# Reading a helical groove: a minibinder against a Sigma-70 region 4 family protein

The target is a Sigma-70 region 4 family protein from Planktothrix serta, possibly one domain of a longer chain. The binder is a minibinder of 92 residues.

Target sequence: MWDEVESLLQPGQLAGNYRVKEPLIKASLYKNLGWAYFELDQNERAKQYLLCSIEESNDRAAPYCLLAQIQEEEGDNLGAKAAWQNCLNYDSKQSRTYKEPWVWPELEIWRVMAYAYLNRSSN

Starting binder sequence: MKEERRERANEFIEEIKEEAKEILENLDPKHKRALKFFLKDLMYLLRFFVEDFGDELDEDNYDELLELIEKFREKINDDDDEEFDEFLRFLR

This is the structural model for those sequences.
Amino acid sequence: MWDEVESLLQPGQLAGNYRVKEPLIKASLYKNLGWAYFELDQNERAKQYLLCSIEESNDRAAPYCLLAQIQEEEGDNLGAKAAWQNCLNYDSKQSRTYKEPWVWPELEIWRVMAYAYLNRSSN
Amino acid sequence: MKEERRERANEFIEEIKEEAKEILENLDPKHKRALKFFLKDLMYLLRFFVEDFGDELDEDNYDELLELIEKFREKINDDDDEEFDEFLRFLR
């Protein structure tokens, strides 16, 4: 498992101050809450937490990728299109993803889903 | 100032604690990836609060959150225990 919070919490960074890292910690927690509730099929609660995650940090891909999936299921095609576009625009951990030996598999799967959706909706 | 920050931190832990209970009760162990991501966030959250607030952290919130973390670890039952062992060493 790897994300912004995890990268900031590497051994040398574990002495970090919560107050300085609070938005990133909250953004990760809210995203993972949203993910968990999406897996529980509690879509309204999932969306609420994903939006909380975006409010804390609006340039992380994962919350948008999850939000897009929920909006697709609900038939909110305008919202889903915007969210999938942000899912692709904010692959904000390119330095971690591009240069890291570990790849976050779900994010890559979601990016493929985004391309598929956006190609269909452009027609 | 410091009291406001402490109150906000305890309120956030209280919220996360309640959500963790819901997830633990309902999320099937087959969703290991979601459980693992959430568990790691819980461990890092508690560690940061201990570092920043120490003995000013609400004792009930600390104890309950740690108990939830242990229950999540048991439910996940994975081969990545090294991070959890480091977490336990930090708390000592």

All structures and binding outcomes described here were computed, and none was measured in a laboratory.

## The target site

The site lies mostly on target helices, running from Y18 through L40 to Y49, with P105 and E106 at one edge. It mixes greasy and aromatic side chains (I25, L29, Y30, L33, W35, Y37) with charged ones (K21, E22, K26, E39, R45, E106).

The binder covers it with its first two helices and the loop between them. In the starting model, helix 1 placed F12 against target K26, L29 and Y30, and E19 near target Y37 and Y49. The loop residue L27 sat on target A36, E39 and L40. On helix 2, R33 paired with target E106, while D41 hydrogen-bonded to target S28 and N32 and to the backbone of L29.

Each mutant below was compared with the working design, meaning the best version so far.

## The E22 and I25 patch

The first mutant carried two replacements, A9->M on helix 1 and F48->M on helix 2. The pair was predicted to be advantageous, and both entered the working design. A9 had made no steady contact with the target, whereas M9 rested on target E22. F48 had touched target L9, Y18, K21 and I25; M48 kept only I25. The binder also shifted, and its E19 gained a salt bridge with target R45. Long, flexible methionines may have let the helices settle more closely, but the two effects cannot be separated.

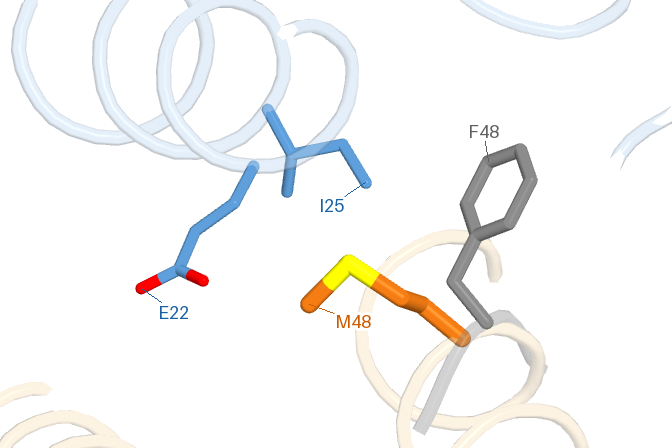
Close-up of F48->M near target E22 and I25, with the old side chain in gray, the new one in orange and the target's residues in blue. Each close-up shows one of several predicted models, with close polar atoms joined by dashes; only those that persist from model to model count as bonds in the text.

## The loop and the tyrosine ridge

The next mutant combined L27->F in the loop with L42->V on helix 2. Predicted affinity fell, and the working design stayed as it was. L27 had been seated on target A36, E39 and L40; F27 held no steady contact with the target at all. Position 42 only grazed target L29 before and after. The binder shifted, and E19 lost its salt bridge with target R45. The bulkier ring probably did not fit where leucine had, though the loss belongs to the pair.

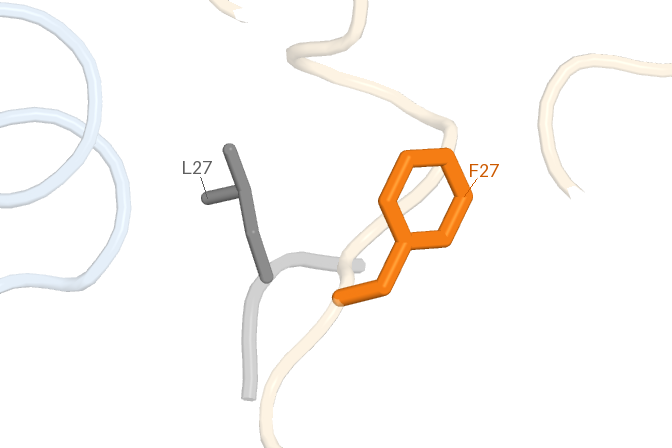
Close-up of L27->F in the loop, where no target residue is close enough to be drawn.

E19->A, on helix 1, was tested alone. The calculation tolerated it, with predicted affinity essentially unchanged, and E19 was retained. E19 had touched target L33, Y37 and Y49, hydrogen-bonded to both tyrosines and paired with target R45. A19 kept only contacts with L33 and Y37. Such a loss might have been expected to cost more, but the neighboring binder residue E22 gained hydrogen bonds to target Y37 and Q42, which may have compensated.

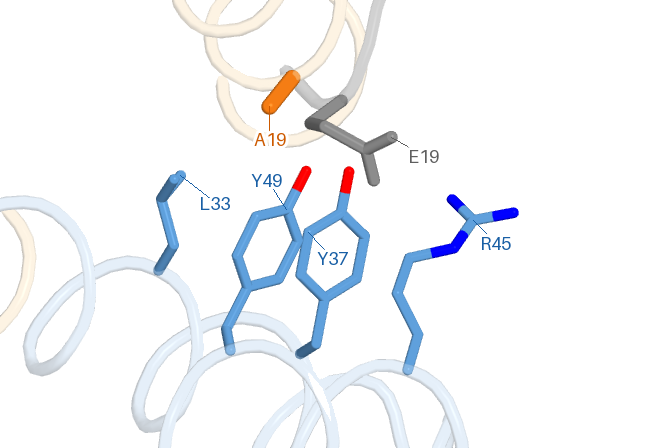
Close-up of E19->A beside target L33, Y37, R45 and Y49.

## The E106 edge and the center of helix 2

M9->K on helix 1 was then joined with R33->H at the start of helix 2. This mutant was disfavored by the calculation and was not carried forward. K9 only grazed target E22, where M9 had rested firmly. H33 still lay against target P105 and E106, but a hydrogen bond to E106 replaced arginine's salt bridge. Elsewhere, binder R5 lost its salt bridge with target E22. Weaker charge pairing at E106 is a plausible part of the cost, but the two replacements were not tested apart.

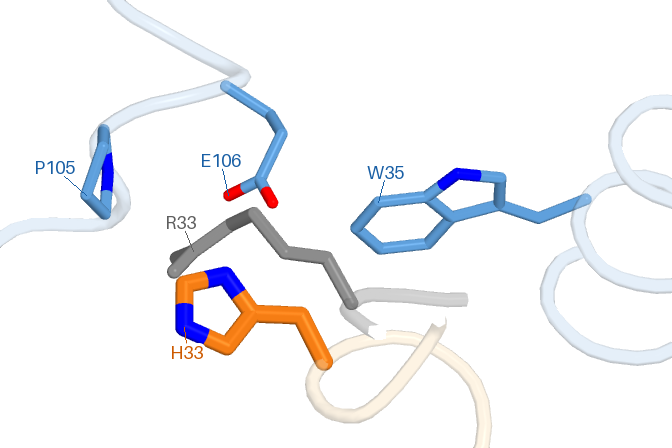
Close-up of R33->H beside target W35, P105 and E106.

Two helix 2 replacements followed together, Y44->G and M48->I. They were expected to hurt binding, so the working design did not change. Y44 had touched target Y98, and G44, with no side chain, touched nothing steadily. I48 stayed on target I25, as M48 had. Binder L27 also lost its contact with target E39, while E15 gained a hydrogen bond to Y30. The emptied position 44 may explain the fall, although the change at 48 cannot be excluded.

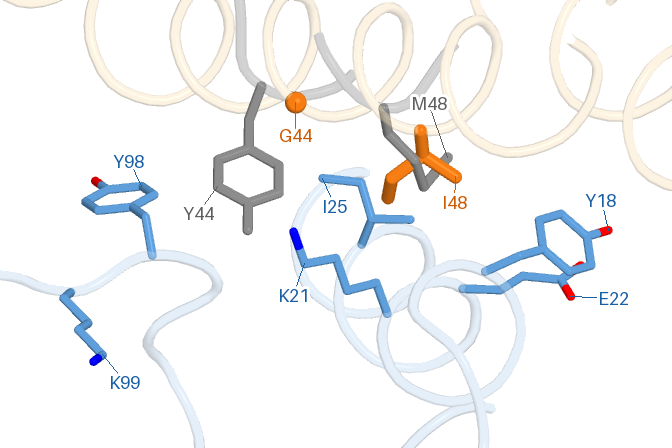
Close-up of Y44->G and M48->I, with target Y18, K21, E22, I25, Y98 and K99.

## Around Y49 and L29

E15->L, on helix 1, was a single replacement. It was predicted to be tolerated, neither gaining nor losing noticeably, and E15 remained. The glutamate had hydrogen-bonded to target Y49. L15 gave that up and only skimmed target Y30 and Y49, while binder E51 formed a salt bridge with target R19 in the shifted pose. That new pairing may have offset the lost hydrogen bond.

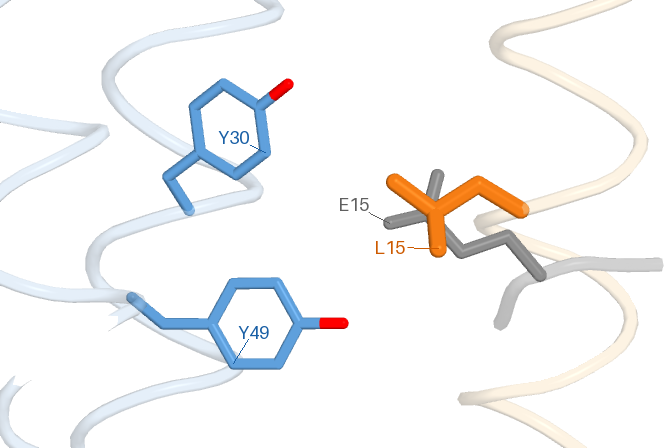
Close-up of E15->L beside target Y30 and Y49.

L45->Y, in the middle of helix 2, was also made alone. Predicted affinity barely moved, and L45 was kept. The leucine had rested on target L29. Y45 reached more of the surface, touching E22, I25, K26 and L29 and hydrogen-bonding to E22. Yet the pose shifted, and the loop paid: L27 lost its contact with target E39, and H31 its hydrogen bond to the same residue. Local gains and distant losses may simply have balanced.

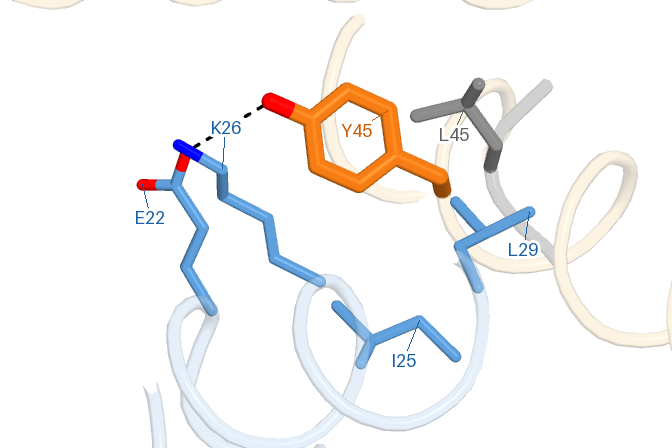
Close-up of L45->Y beside target E22, I25, K26 and L29.

## From the W35 wall to the R45 corner

Three helix 2 replacements came together: F37->Y, L42->W and M48->N. The trio was predicted to be strongly damaging and was dropped. Y37 on the binder kept its predecessor's contacts with target W35 and W104 and its backbone hydrogen bond to N32, and added a hydrogen bond to E106. W42 still only grazed target L29. N48 left target I25 for R19 and hydrogen-bonded to the backbone of V20. Swapping a greasy side chain for a polar one near I25 may have contributed, but no single replacement can be blamed.

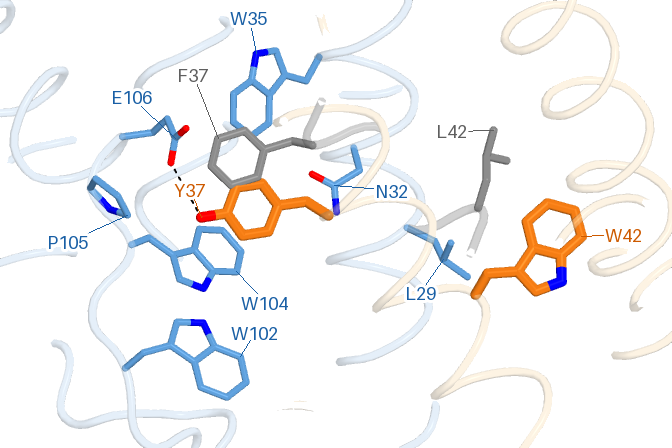
Close-up of F37->Y and L42->W, with target L29, N32, W35, W102, W104, P105 and E106.

M9->I on helix 1 and L45->A on helix 2 were tried as a pair. Predicted affinity fell sharply, and neither was adopted. I9 no longer reached target E22, and A45 only brushed target L29, where L45 had been seated. Binder F38 lost L29 as well, and R5 lost its salt bridge with E22. Alanine's small size probably left the L29 contact underfilled, though isoleucine at 9 may share the cost.

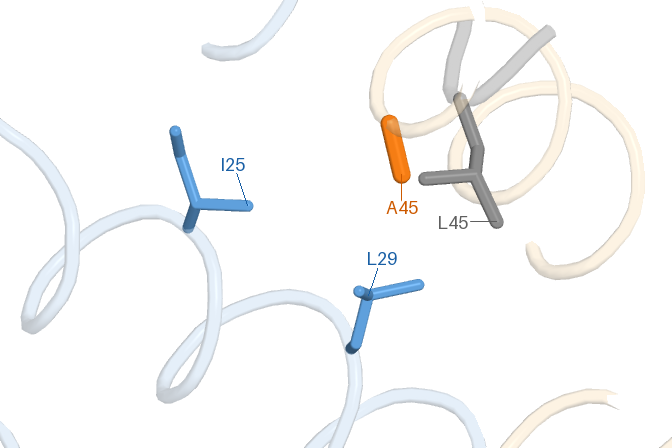
Close-up of L45->A beside target I25 and L29.

The next mutant brought F12->L and E19->K on helix 1, and E51->W on helix 2. Together they were predicted to weaken binding, and the working design stood. L12 kept target K26 and L29 but lost Y30. K19 kept only Y49 and now faced target R45, a like charge where there had been a salt bridge. W51 gained contacts with target L14 and Y18. The repulsion at R45 is a reasonable suspect, but the trio does not isolate it.

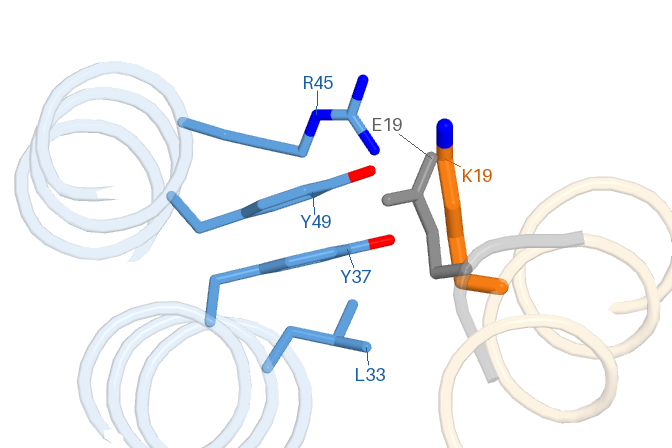
Close-up of E19->K beside target L33, Y37, R45 and Y49.

## The L29 anchor and the I25 rim

F12->R on helix 1 was combined with R33->Q and D41->W on helix 2. The calculation strongly disfavored this mutant, and all three replacements were discarded. F12 had rested on target K26, L29 and Y30; R33 had paired with E106; D41 had hydrogen-bonded to target S28, N32 and Y98 and to the backbone of L29. The model gave no reliable placement for the mutant, so its new contacts cannot be read. One inference is that too many established interactions were removed at once, including a greasy contact exchanged for a positive charge near K26.

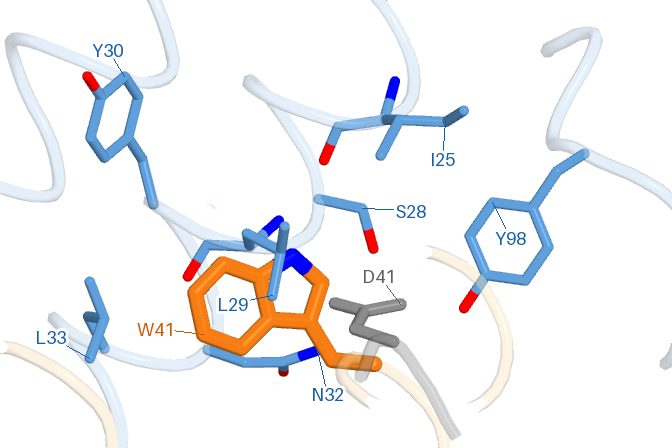
Close-up of D41->W, laid onto the earlier pose, with target I25, S28, L29, Y30, N32, L33 and Y98.

Three helix 2 replacements followed: Y44->I, E51->F and D52->N. The set was expected to hurt, and the working design was left alone. I44 exchanged target Y98 for I25, and F51 gained L14 and A15, while position 52 touched nothing steadily in either form. Against these greasy gains, binder R5 lost its salt bridge with target E22, and L27 lost E39 and L40. The added bulk may have pulled the binder off its better contacts, but which replacement did so is unknown.

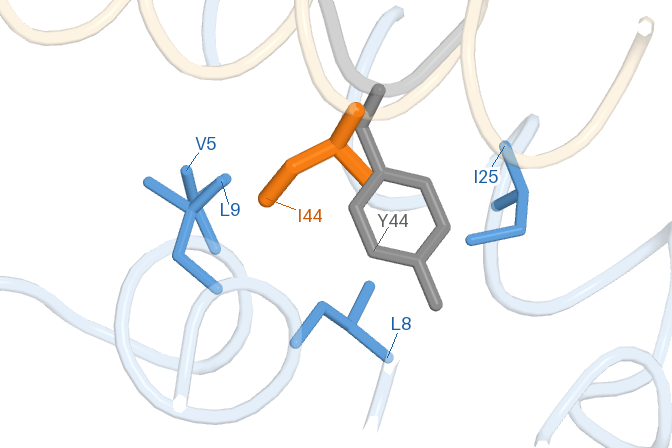
Close-up of Y44->I beside target V5, L8, L9 and I25.

Y44->E was then made alone at the same helix 2 position. It was favored by the calculation, and E44 became part of the working design. The tyrosine had touched target Y98; the glutamate lay against I25 instead. That single exchange hardly accounts for the gain. Charge may help, since target K21 and K99 are nearby, but no salt bridge from E44 to either was modelled.

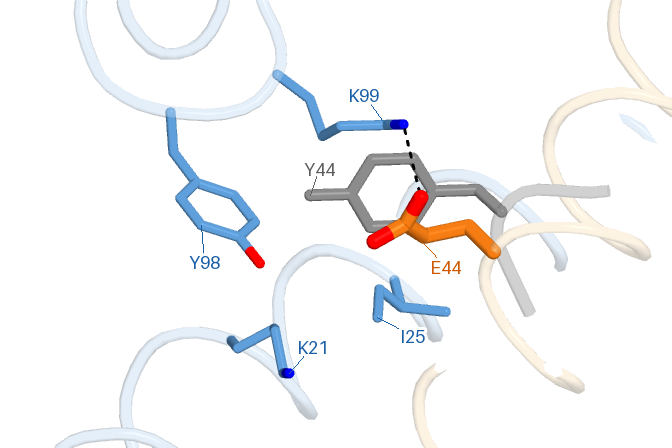
Close-up of Y44->E beside target K21, I25, Y98 and K99.

E44->K was next paired with its helix 2 neighbor L45->F. Binding was predicted to weaken, and both were rejected. K44 lost its steady contact with target I25, while F45 kept L29 and added I25. Because position 45 gained contact, the reversed charge at 44, near target lysines, is the likelier source of trouble. That remains an inference from a pair.

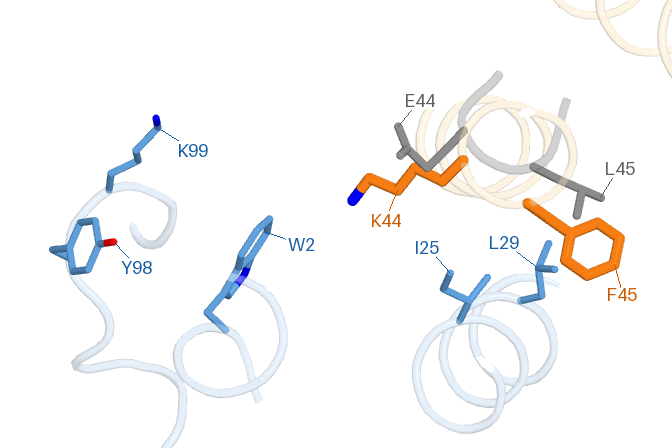
Close-up of E44->K and L45->F, with target W2, I25, L29, Y98 and K99.

## The W35 wall and helix 1

The next mutant held E15->M and E22->D on helix 1 and F37->S on helix 2. Together they were predicted to strengthen binding, and all three were carried forward. M15 rested on target Y30 and Y49, replacing a hydrogen bond to Y49. D22 hydrogen-bonded to target Y37 and formed a salt bridge with R45, where E22 had only touched Y37. S37 gave up target W102 and W104 but stayed on W35 and hydrogen-bonded to N32 through both its side chain and its backbone. Binder R33 also reached W35. Better-matched polar partners may underlie the gain, but the share of each replacement is unknown.

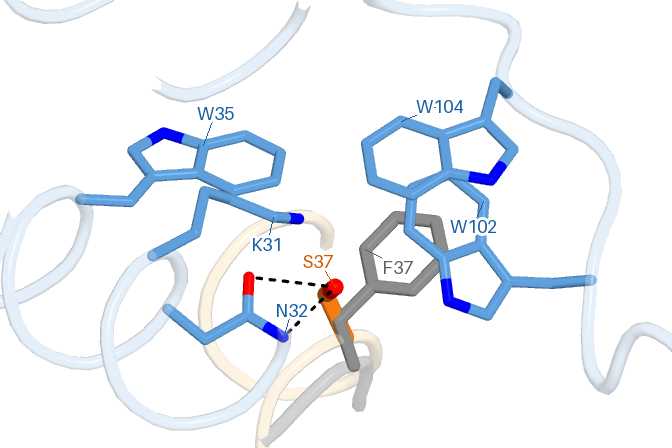
Close-up of F37->S beside target K31, N32, W35, W102 and W104.

M9->F, on helix 1, was tested alone. It was predicted to be severely damaging, and M9 stayed. F9 turned from target E22 to Y18, the binder shifted, R5 lost its salt bridge with E22, and L45 lost I25. The rigid, bulky ring probably could not sit where the flexible methionine had.

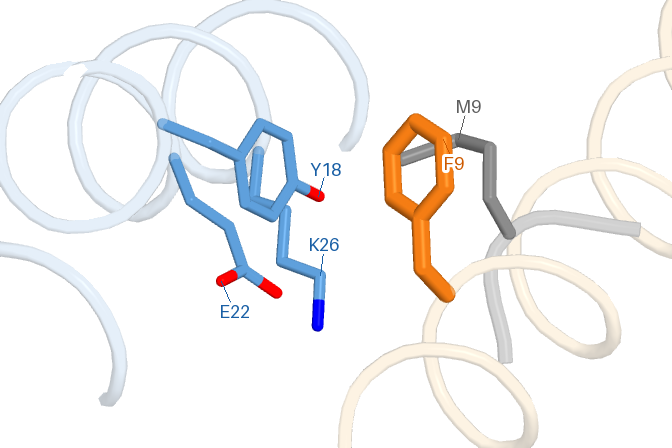
Close-up of M9->F beside target Y18, E22 and K26.

## The outer edges, the loop and Y49

K40->D and E51->V on helix 2 were joined with F87->L on helix 4. The trio was tolerated, with no clear change in predicted affinity, and was not adopted. D40 formed a salt bridge with target K99, where K40 had only grazed W102. V51 touched Y18 but gave up glutamate's salt bridge with target K21. Position 87 had no steady contact in either form. One salt bridge gained and another lost may roughly cancel.

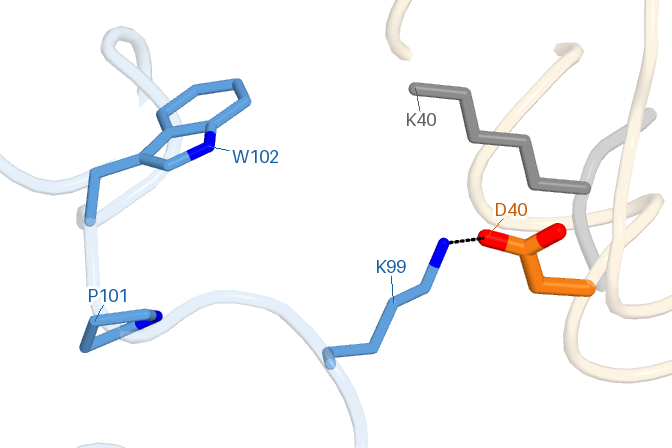
Close-up of K40->D beside target K99, P101 and W102.

I23->V near the end of helix 1 came with L27->Y in the loop. This pair was predicted to be damaging, and the working design was unchanged. V23 kept its contacts with target A36 and Y37. Y27, however, lost A36, E39 and L40 entirely, and binder R33 lost W35. As position 23 kept its contacts, the bulky, more polar ring at 27 is the more likely cause, though not a proven one.

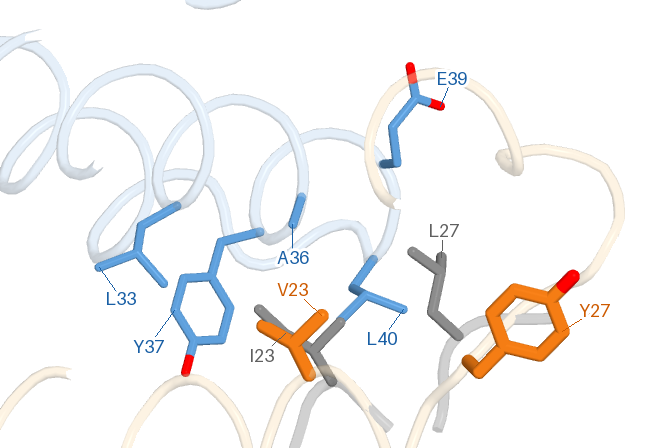
Close-up of I23->V and L27->Y, with target L33, A36, Y37, E39 and L40.

M15->V, on helix 1, was made alone. Predicted affinity fell, and M15 was retained. The methionine had rested on target Y30 and Y49; the shorter valine only skimmed Y49. Lost reach is the simplest explanation.

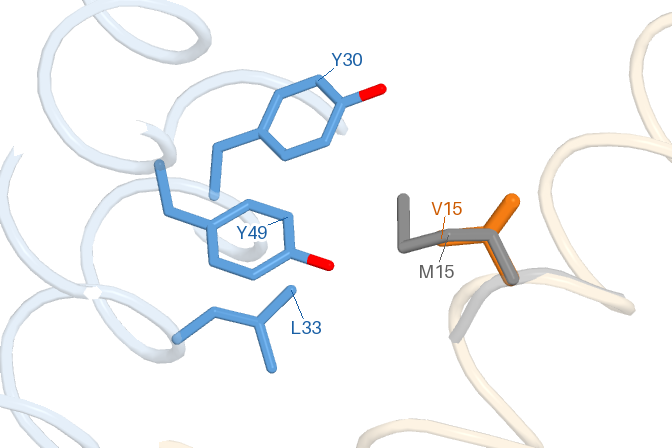
Close-up of M15->V beside target Y30, L33 and Y49.

## The whole interface

The best design overall was therefore the one that already carried A9->M, F48->M, Y44->E, E15->M, E22->D and F37->S. Its predicted binding was far stronger than the starting design's, with a confidently modelled interface.

Final binder sequence: MKEERRERMNEFIEMIKEEAKDILENLDPKHKRALKSFLKDLMELLRMFVEDFGDELDEDNYDELLELIEKFREKINDDDDEEFDEFLRFLR

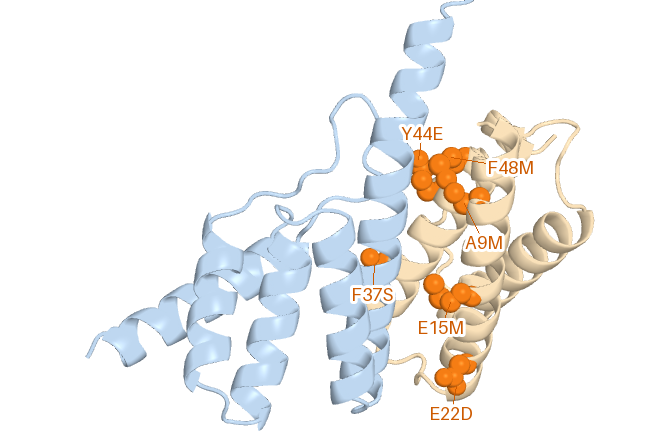
The whole final complex, with the target in pale blue, the binder in pale orange and the side chains that differ from the start as orange spheres.

## What this target wants from a binder

The predictions favor a greasy core edged with well-placed charge. On helix 1, position 9 wants methionine against target E22. Phenylalanine alone was strongly disfavored there, and lysine and isoleucine appeared only in losing pairs. Position 15 wants a long, flexible, greasy side chain for Y30 and Y49: methionine was predicted to outdo valine, though leucine in place of the original glutamate had changed little. Phenylalanine at 12 served K26, L29 and Y30, and leucine and arginine there came only in weaker combinations.

Toward target R45, the predictions favor acids. D22 pairs with it in the final model, as does E19. Yet alanine at 19 was tolerated, so that glutamate looks helpful rather than essential; lysine there is best avoided. In the loop, leucine at 27 suits A36, E39 and L40, and both aromatic replacements lost that seat in losing pairs.

On helix 2, arginine at 33 answers E106, and aspartate at 41 serves S28, N32 and the backbone of L29. Serine at 37 suits N32 and W35, although its benefit was seen only in company. Glutamate at 44 was favored on its own, while glycine, isoleucine and lysine there all featured in weaker mutants. Leucine at 45 covers L29; tyrosine was tolerated, but alanine and phenylalanine belonged to losing pairs. Methionine at 48 works beside I25, with isoleucine and asparagine unproven as causes of the losses they accompanied.

The predictions advise against positive charge near R45 or the lysines, oversized rings in snug places, and small side chains where reach is needed. They also show that a new contact is no guarantee of a gain: several mutants added contacts locally while losing others across the interface.